User: The target is a YopX protein domain-containing protein, known from a marine sediment metagenome; the sequence may be one domain of it. The binder is a 74-residue minibinder. What part of the target does it cover?
Target sequence: MTPDCKGDYLPHIMYGGKMSYRRKDGAYFIWWEGVVSWCLSDELGMAETGHWIGEHMDVEGDYDPTMGATGIATVTEI
Starting binder sequence: GPPRVFRVEYREAPPLTAEDERQARALYEKIEREGVEALSEEEREAVKRLRRANPELGRAFYRRERERARRRAA

Reply: It covers a surface built mostly of strands, with target stretches G7 to P11 and I72 to E77 at its centre. Greasy residues such as L10, I53, I72 and V75 sit among many acids, including E33, E55, D58, D62, D64 and E77. The binder's strand 1 (F6 to R11) makes backbone H-bonds with both stretches, while its helices 2 and 3 lie over D64, P65, I53 and E33. All of this, structures and binding outcomes alike, is computed; nothing here is measured.

User: In the starting design, binder Y10 on strand 1 touches K6, W52, T70 and G71, and binder P55 on helix 3 rests on P65. Claim: the Y10R/P55Y variant is a better binder than the incumbent. Agree or disagree?

Reply: Disagree; it is predicted to bind worse, so the incumbent stays. R10 keeps the side-chain H-bond to the T70 backbone and adds one to the T70 side chain, but loses K6. Y55 trades P65 for T66 and M67. A bulky ring may fit poorly where a compact proline sat, though this pair can't say which substitution costs more.

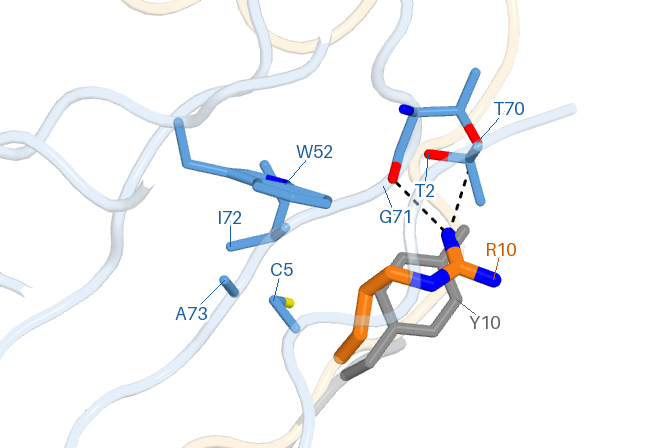
Close-up of Y10R, with the old side chain gray, the new one orange and target residues including W52, T70 and G71 blue. In every panel, a dashed line is a polar contact in that particular model; a bond that most other predictions lack is treated as absent in the text.

User: Next is R4E/R11N/F61H. R4 is in the N-terminal loop, R11 ends strand 1, and F61 is on helix 3. Is it true that these substitutions would leave binding to the target unaffected?

Reply: No, binding is predicted to drop, and the incumbent stays. R4 forms salt bridges with D58 and E77; E4 instead sits near E77 with the same charge, keeping only an H-bond to Y21. N11 loses R11's salt bridge with D62. F61 has little contact to lose. The likely reason is lost positive charge facing target acids, with the shares of R4E and R11N unresolved.

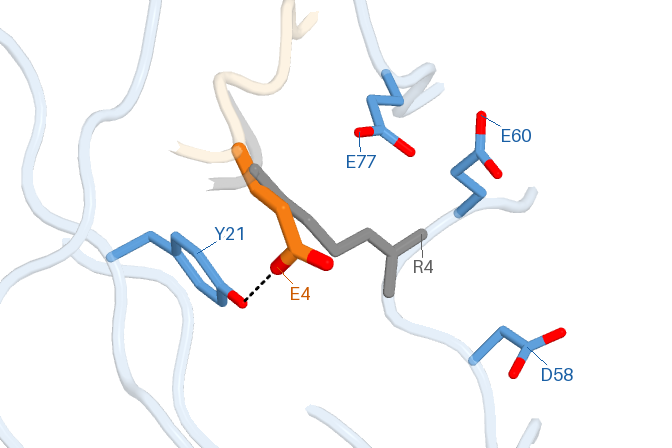
Close-up of R4E beside target residues Y21, D58, E60 and E77.

User: R7, on strand 1, forms a salt bridge with D8 and lies against I78. Will the target be bound less tightly after R7K?

Reply: No, about equally tightly, by prediction, so the incumbent is unchanged. K7 keeps the salt bridge with D8, the contact with I78 and the backbone H-bond with T76. Lysine carries the same positive charge, which is probably what D8 calls for.

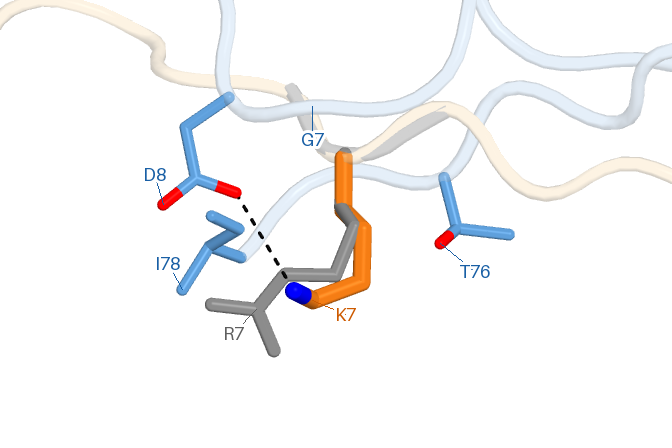
Close-up of R7K beside target residues G7, D8, T76 and I78.

User: R51 and R52 sit near the end of helix 2. R51 bridges E55 and D64; R52 bridges D62 and D64 and touches I72. If R51K/R52P were the only difference from the incumbent, would binding remain the same?

Reply: No, it is predicted to increase, and this design becomes the incumbent. K51 keeps the salt bridge with D64 but loses E55. P52 gives up both salt bridges, yet still lies against D64 and I72. The contact list alone doesn't explain a gain, since charge pairs are lost, and the two substitutions aren't separated here.

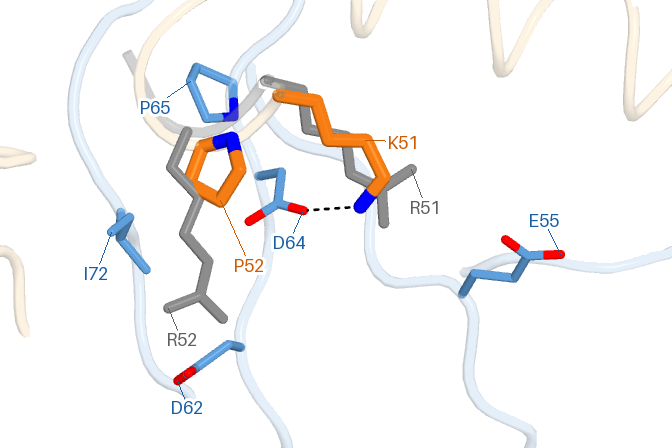
Close-up of R52P and R51K beside target residues E55, D62, D64, P65 and I72.

User: With K51 and P52 carried forward, take E12, in the loop after strand 1, where it only grazes G71. Claim: the E12P variant is a better binder than the incumbent. Agree or disagree?

Reply: Disagree; it is predicted to bind worse, and the incumbent stays. P12 grazes G71 just as E12 does, so its own contacts don't explain the drop. Proline restricts the backbone, which may suit this loop badly, but that is only an inference.

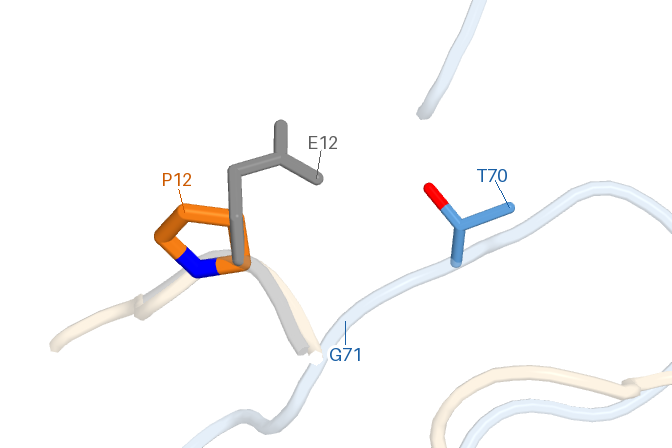
Close-up of E12P beside target residues T70 and G71.

User: Now R7Y/K51N/E65M, touching strand 1, helix 2 and helix 3. E65 lies near E55, a like charge. Is it true that these substitutions would leave binding unaffected?

Reply: No, the prediction is a large drop, so the incumbent stays. Y7 loses the salt bridge with D8 and the contact with I78, though its backbone H-bond with T76 survives. N51 swaps its salt bridge with D64 for contacts at P65. M65 removes the like charge near E55, which doesn't rescue the design. Two lost positive charges facing acids are the likeliest cause, but the three substitutions come together.

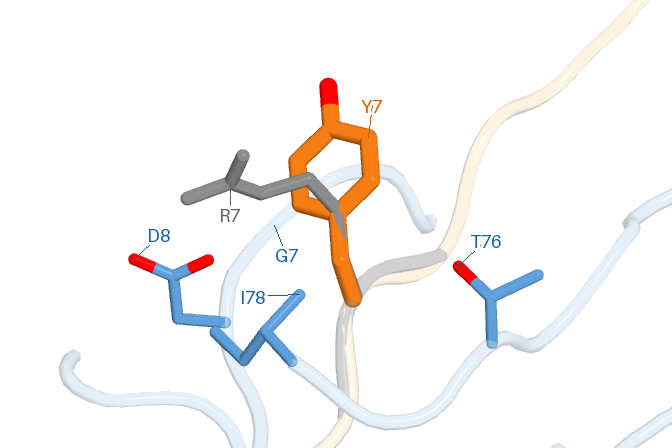
Close-up of R7Y beside target residues G7, D8, T76 and I78.

User: F6, on strand 1, fills a pocket lined by Y21, V59, E60, V75, T76 and E77. Y62, on helix 3, touches I53, E55 and T66. Will the target be bound less tightly after F6N/Y10Q/Y62R?

Reply: Yes, less tightly, by prediction, and the incumbent stays. N6 retains only Y21 and V75 from that pocket. Q10 shifts its contacts to M1, C5 and K6, losing the H-bond to T70. R62 gains a salt bridge with E55, but the set still loses. Small, polar N6 probably fills the pocket poorly; the other two may contribute.

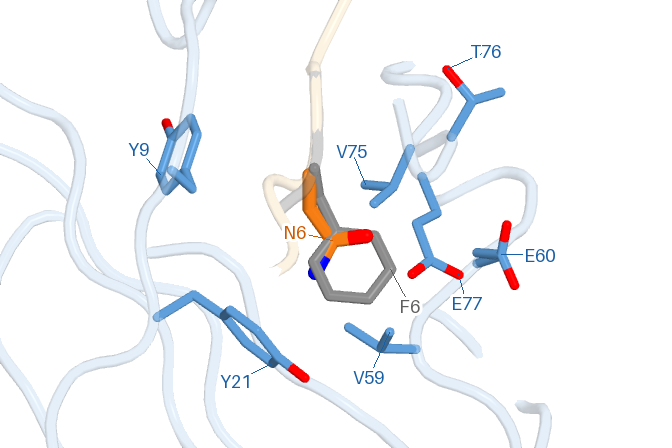
Close-up of F6N beside target residues including Y9, Y21, V59, V75 and E77.

User: If F6H/P52W/Y62R were the only difference from the incumbent, would binding remain the same?

Reply: No, it is predicted to decrease by a large margin; the incumbent stays. H6 keeps every contact of F6 and adds an H-bond to E60, and W52 still touches D64 and I72. R62 loses T66, and this time forms no salt bridge with E55. Elsewhere, P55 loses P65 and T66. These modest losses don't fully explain so large a drop, nor show which substitution drives it.

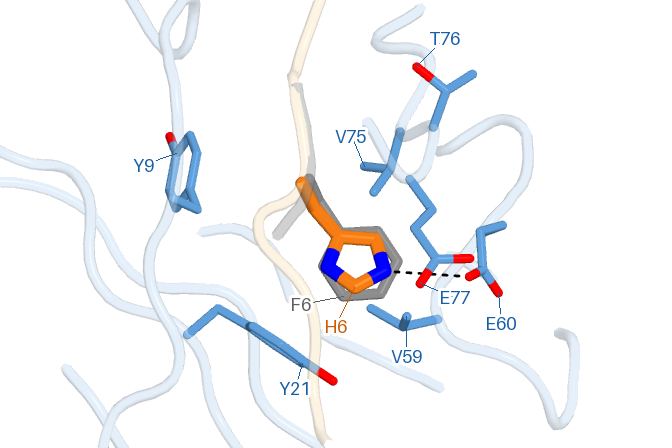
Close-up of F6H beside target residues including Y9, Y21, V59, E60 and E77.

User: F6 again, this time alone. Claim: the F6Y variant is a better binder than the incumbent. Agree or disagree?

Reply: Disagree; it's predicted to be about equal, so the incumbent stays. Y6 keeps the backbone H-bond with Y9 and every pocket contact. Another large aromatic ring seems to fill the space equally well. R4 loses its salt bridge with D58 here, at no visible cost.

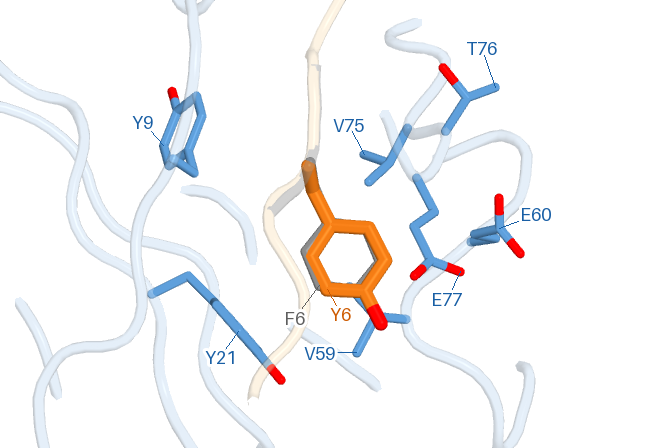
Close-up of F6Y beside target residues including Y9, Y21, V59, V75 and E77.

User: K51 on helix 2 holds a salt bridge with D64. Is it true that K51R would leave binding to the target unaffected?

Reply: No, binding is predicted to rise, and R51 enters the incumbent, beside P52. R51 bridges both E55 and D64, where K51 reaches only D64. Pairing with two acids rather than one is a plausible reason. The substitution stands alone, so the gain belongs to it.

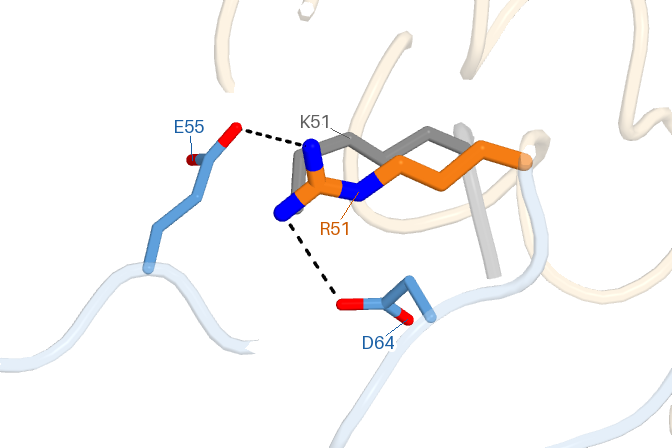
Close-up of K51R beside target residues E55 and D64.

User: Now Y10R/D20E/Y62F. D20, on helix 1, has no steady contact with the target; Y62 H-bonds to E33 and S37 and touches I53. Will the target be bound less tightly?

Reply: No, more tightly, by prediction, and all three substitutions are carried forward. R10 H-bonds to both the backbone and side chain of T70 but gives up K6, W52 and G71. F62 drops the H-bonds and lies against I53 and E55. E20 still touches nothing. A ring without a polar group may suit greasy I53 better, but credit can't be divided among the three.

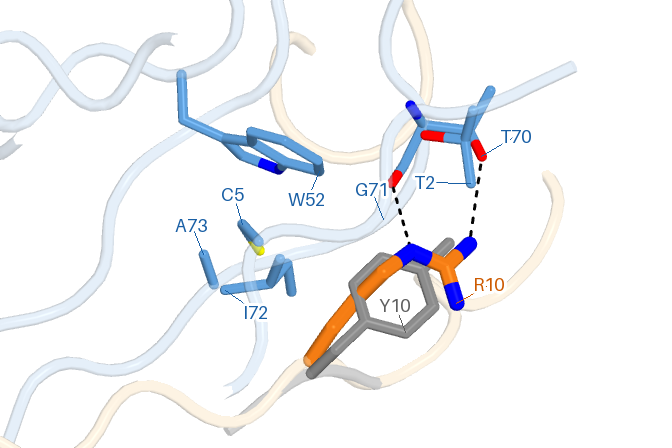
Close-up of Y10R beside target residues including T2, W52, T70 and G71.

User: Both F62 and R70 are on helix 3, with R70 bridging E33. If F62R/R70Y were the only difference from the incumbent, would binding remain the same?

Reply: No, a large decrease is predicted, and the incumbent stays. R62 keeps I53 but loses E55, while Y70 trades the salt bridge with E33 for contact with V35. Putting a charge against I53 and removing one near E33 are both plausible costs, not separated here.

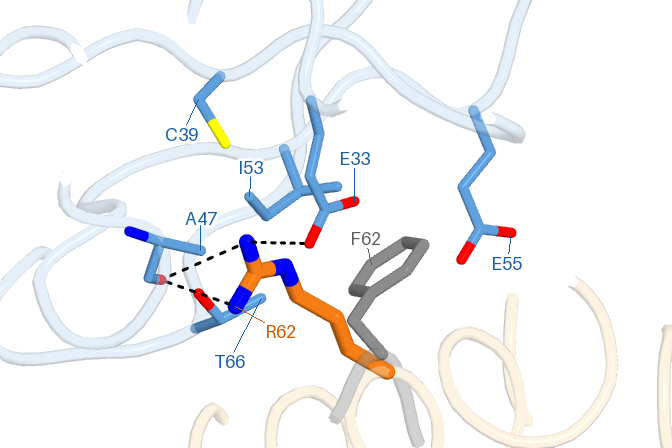
Close-up of F62R beside target residues including E33, A47, I53, E55 and T66.

User: P3, in the N-terminal loop, makes only slight contact with P11. Claim: the P3W variant is a better binder than the incumbent. Agree or disagree?

Reply: Disagree; the prediction is about equal, and the incumbent stays. W3 has no steady contact with the target. The large ring apparently finds no surface to use, so little is gained or lost.

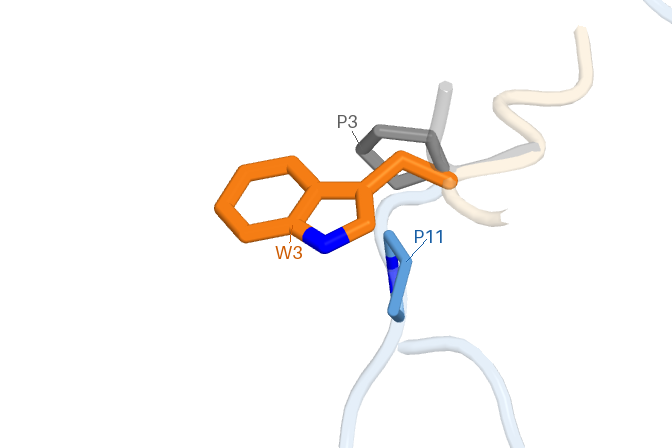
Close-up of P3W beside target residue P11.

User: E9, mid-strand, meets T74 through a backbone H-bond. Is it true that E9V would leave binding to the target unaffected?

Reply: Yes, essentially unaffected, by prediction, and the incumbent stays. V9 makes the same backbone H-bond with T74. Since that bond doesn't use the side chain, the swap from charged to greasy probably matters little.

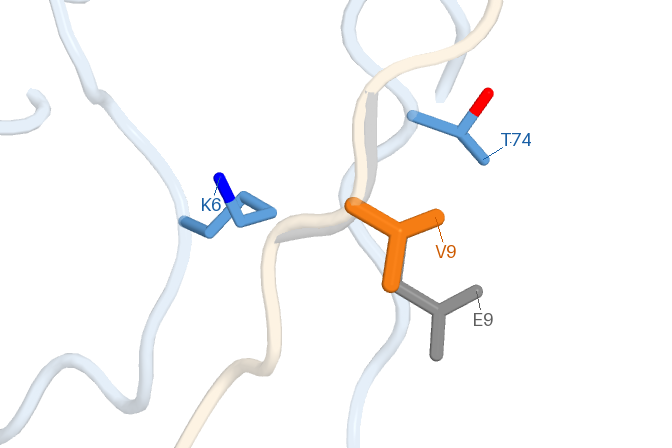
Close-up of E9V beside target residues K6 and T74.

User: A13, in the loop after strand 1, lies against I72. Will the target be bound less tightly after A13F?

Reply: Yes, less tightly, by prediction; the incumbent stays. F13 still touches only I72, so the much larger ring gains no new partner. Nearby, R10 loses its H-bond to the T70 side chain and P52 loses D64. The added bulk may disturb these neighbours.

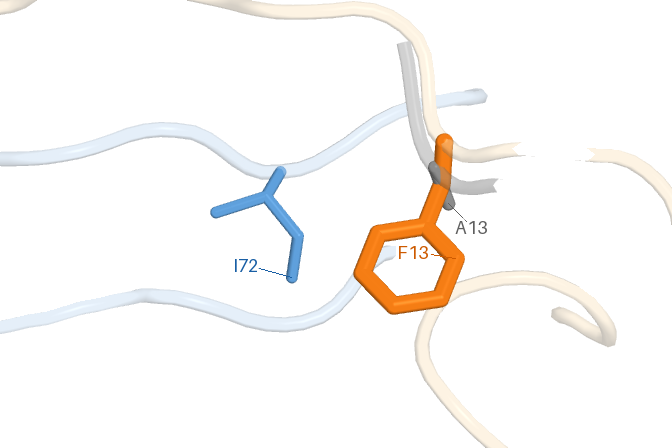
Close-up of A13F beside target residue I72.

User: V5, in the N-terminal loop, touches L10 and I78; P55 now touches P65 and T66. If V5I/P55N were the only difference from the incumbent, would binding remain the same?

Reply: No, it is predicted to decrease by a large margin, so the incumbent stays. I5 keeps all of V5's contacts. N55 loses P65, though its side chain H-bonds to the backbone of M67 and A69. Replacing proline with a polar residue is the likelier cost, but the pair doesn't prove it.

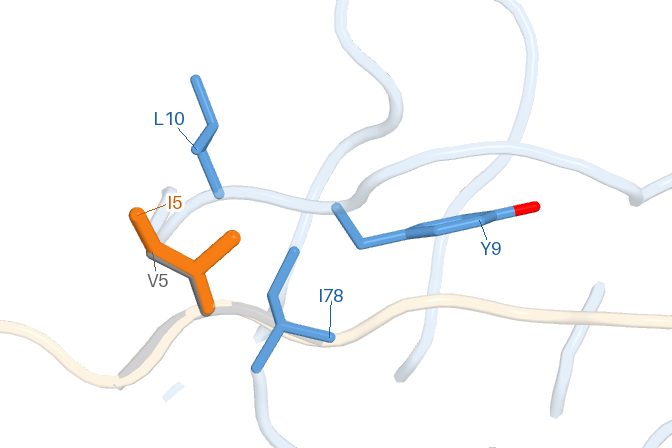
Close-up of V5I beside target residues Y9, L10 and I78.

User: R66, on helix 3, lies against E33 and A47. Claim: the R66Y variant is a better binder than the incumbent. Agree or disagree?

Reply: Disagree; it is predicted to be about equal, and the incumbent stays. Y66 keeps E33 and A47, adds V36 and gains an H-bond to S37. The new contacts may simply offset the loss of a positive charge near E33.

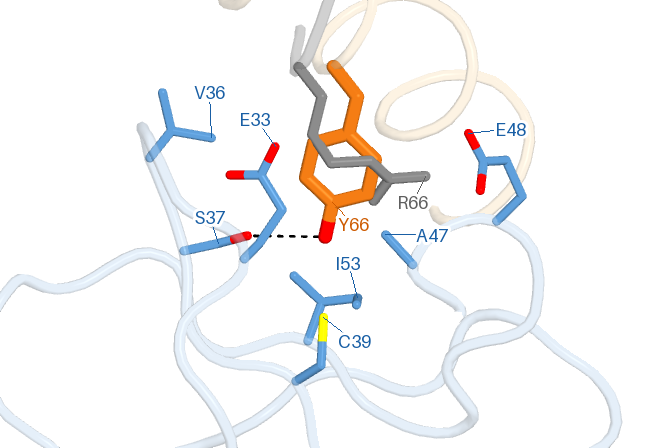
Close-up of R66Y beside target residues including E33, V36, S37 and A47.

User: Next, F6L/P55Y/F62Y. Is it true that these substitutions would leave binding unaffected?

Reply: No, a large drop is predicted, and the incumbent stays. L6 loses E60 and T76 from the pocket, Y55 loses P65, and Y62 loses E55. Each position gives up contact, and leucine lacks the aromatic ring of F6, but the shares can't be assigned.

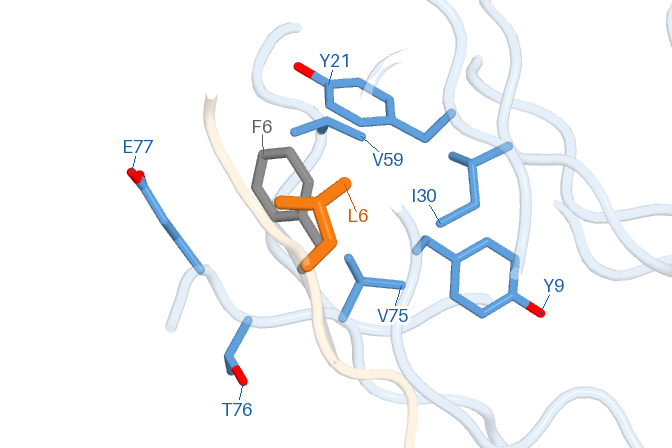
Close-up of F6L beside target residues including Y9, Y21, I30, V59 and V75.

User: And R4L/P55R: will the target be bound less tightly?

Reply: Yes, less tightly, by prediction; the incumbent stays. L4 still touches E77 but loses the salt bridges with D58 and E77. R55 keeps P65 and T66 and adds a side-chain H-bond to the A69 backbone. Losing the charge at position 4 is a likely reason, though P55R may also contribute.

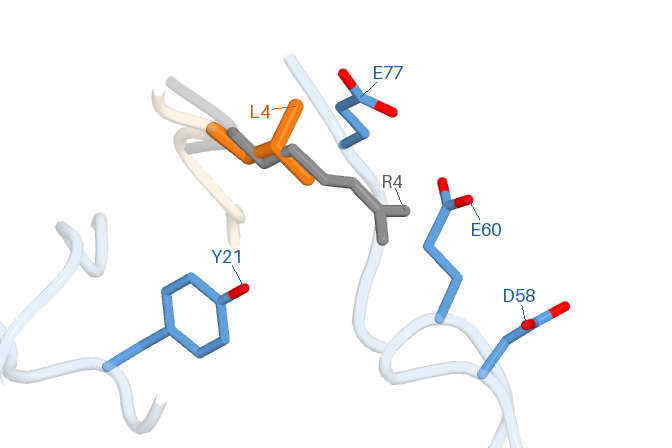
Close-up of R4L beside target residues Y21, D58, E60 and E77.

User: Which design stands as the overall best, and how does it differ from the start?

Reply: It is the incumbent set by Y10R/D20E/Y62F. Relative to the start it carries Y10R, D20E, R52P and Y62F, with arginine back at position 51, and it is predicted to bind far better.
Final binder sequence: GPPRVFRVERREAPPLTAEEERQARALYEKIEREGVEALSEEEREAVKRLRPANPELGRAFFRRERERARRRAA

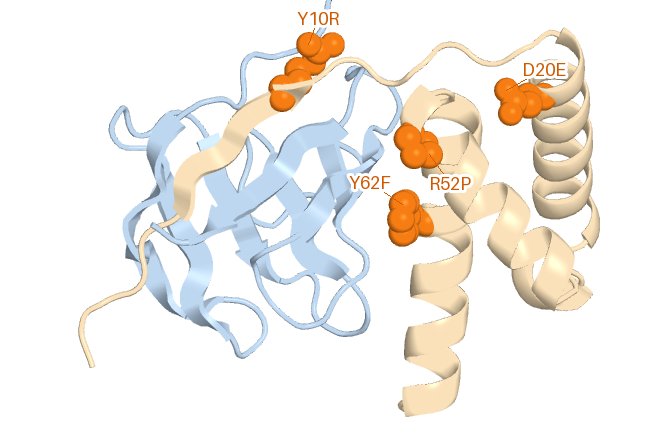
The whole final complex, with the target pale blue, the binder pale orange and the side chains that differ from the start as orange spheres.

User: So what does this target want from a binder?

Reply: The predictions favor a strand that keeps its backbone H-bonds to the target, with side chains matched to what each one faces. Position 6 wants a large aromatic ring: F and Y score alike, while designs with N, H or L there all fall, always alongside other substitutions. Position 7 wants a positive charge for D8, and R or K serves. Position 4 seems to want arginine near E77, since designs with E or L do worse, again in company.

On helix 2, arginine at 51 is the clearest lesson: alone, it beats lysine by bridging E55 and D64. Proline at 52 is also favored over the original arginine once R51 is restored, though the contacts don't say why. On helix 3, P55 is best left alone, as every design replacing it with Y, N or R falls, whatever H-bonds it gains. Position 62 appears to favor phenylalanine against I53; arginine there appears only in losing sets. R10 belongs to the best design but also to a losing pair, so its own value stays open.

Avoid proline at 12 and bulk at 13, each predicted to hurt on its own. Avoid, too, stripping positive charge that faces the target's acids, although R66Y shows that not every arginine is essential. Positions 3 and 9 tolerate the changes tried, leaving some freedom there.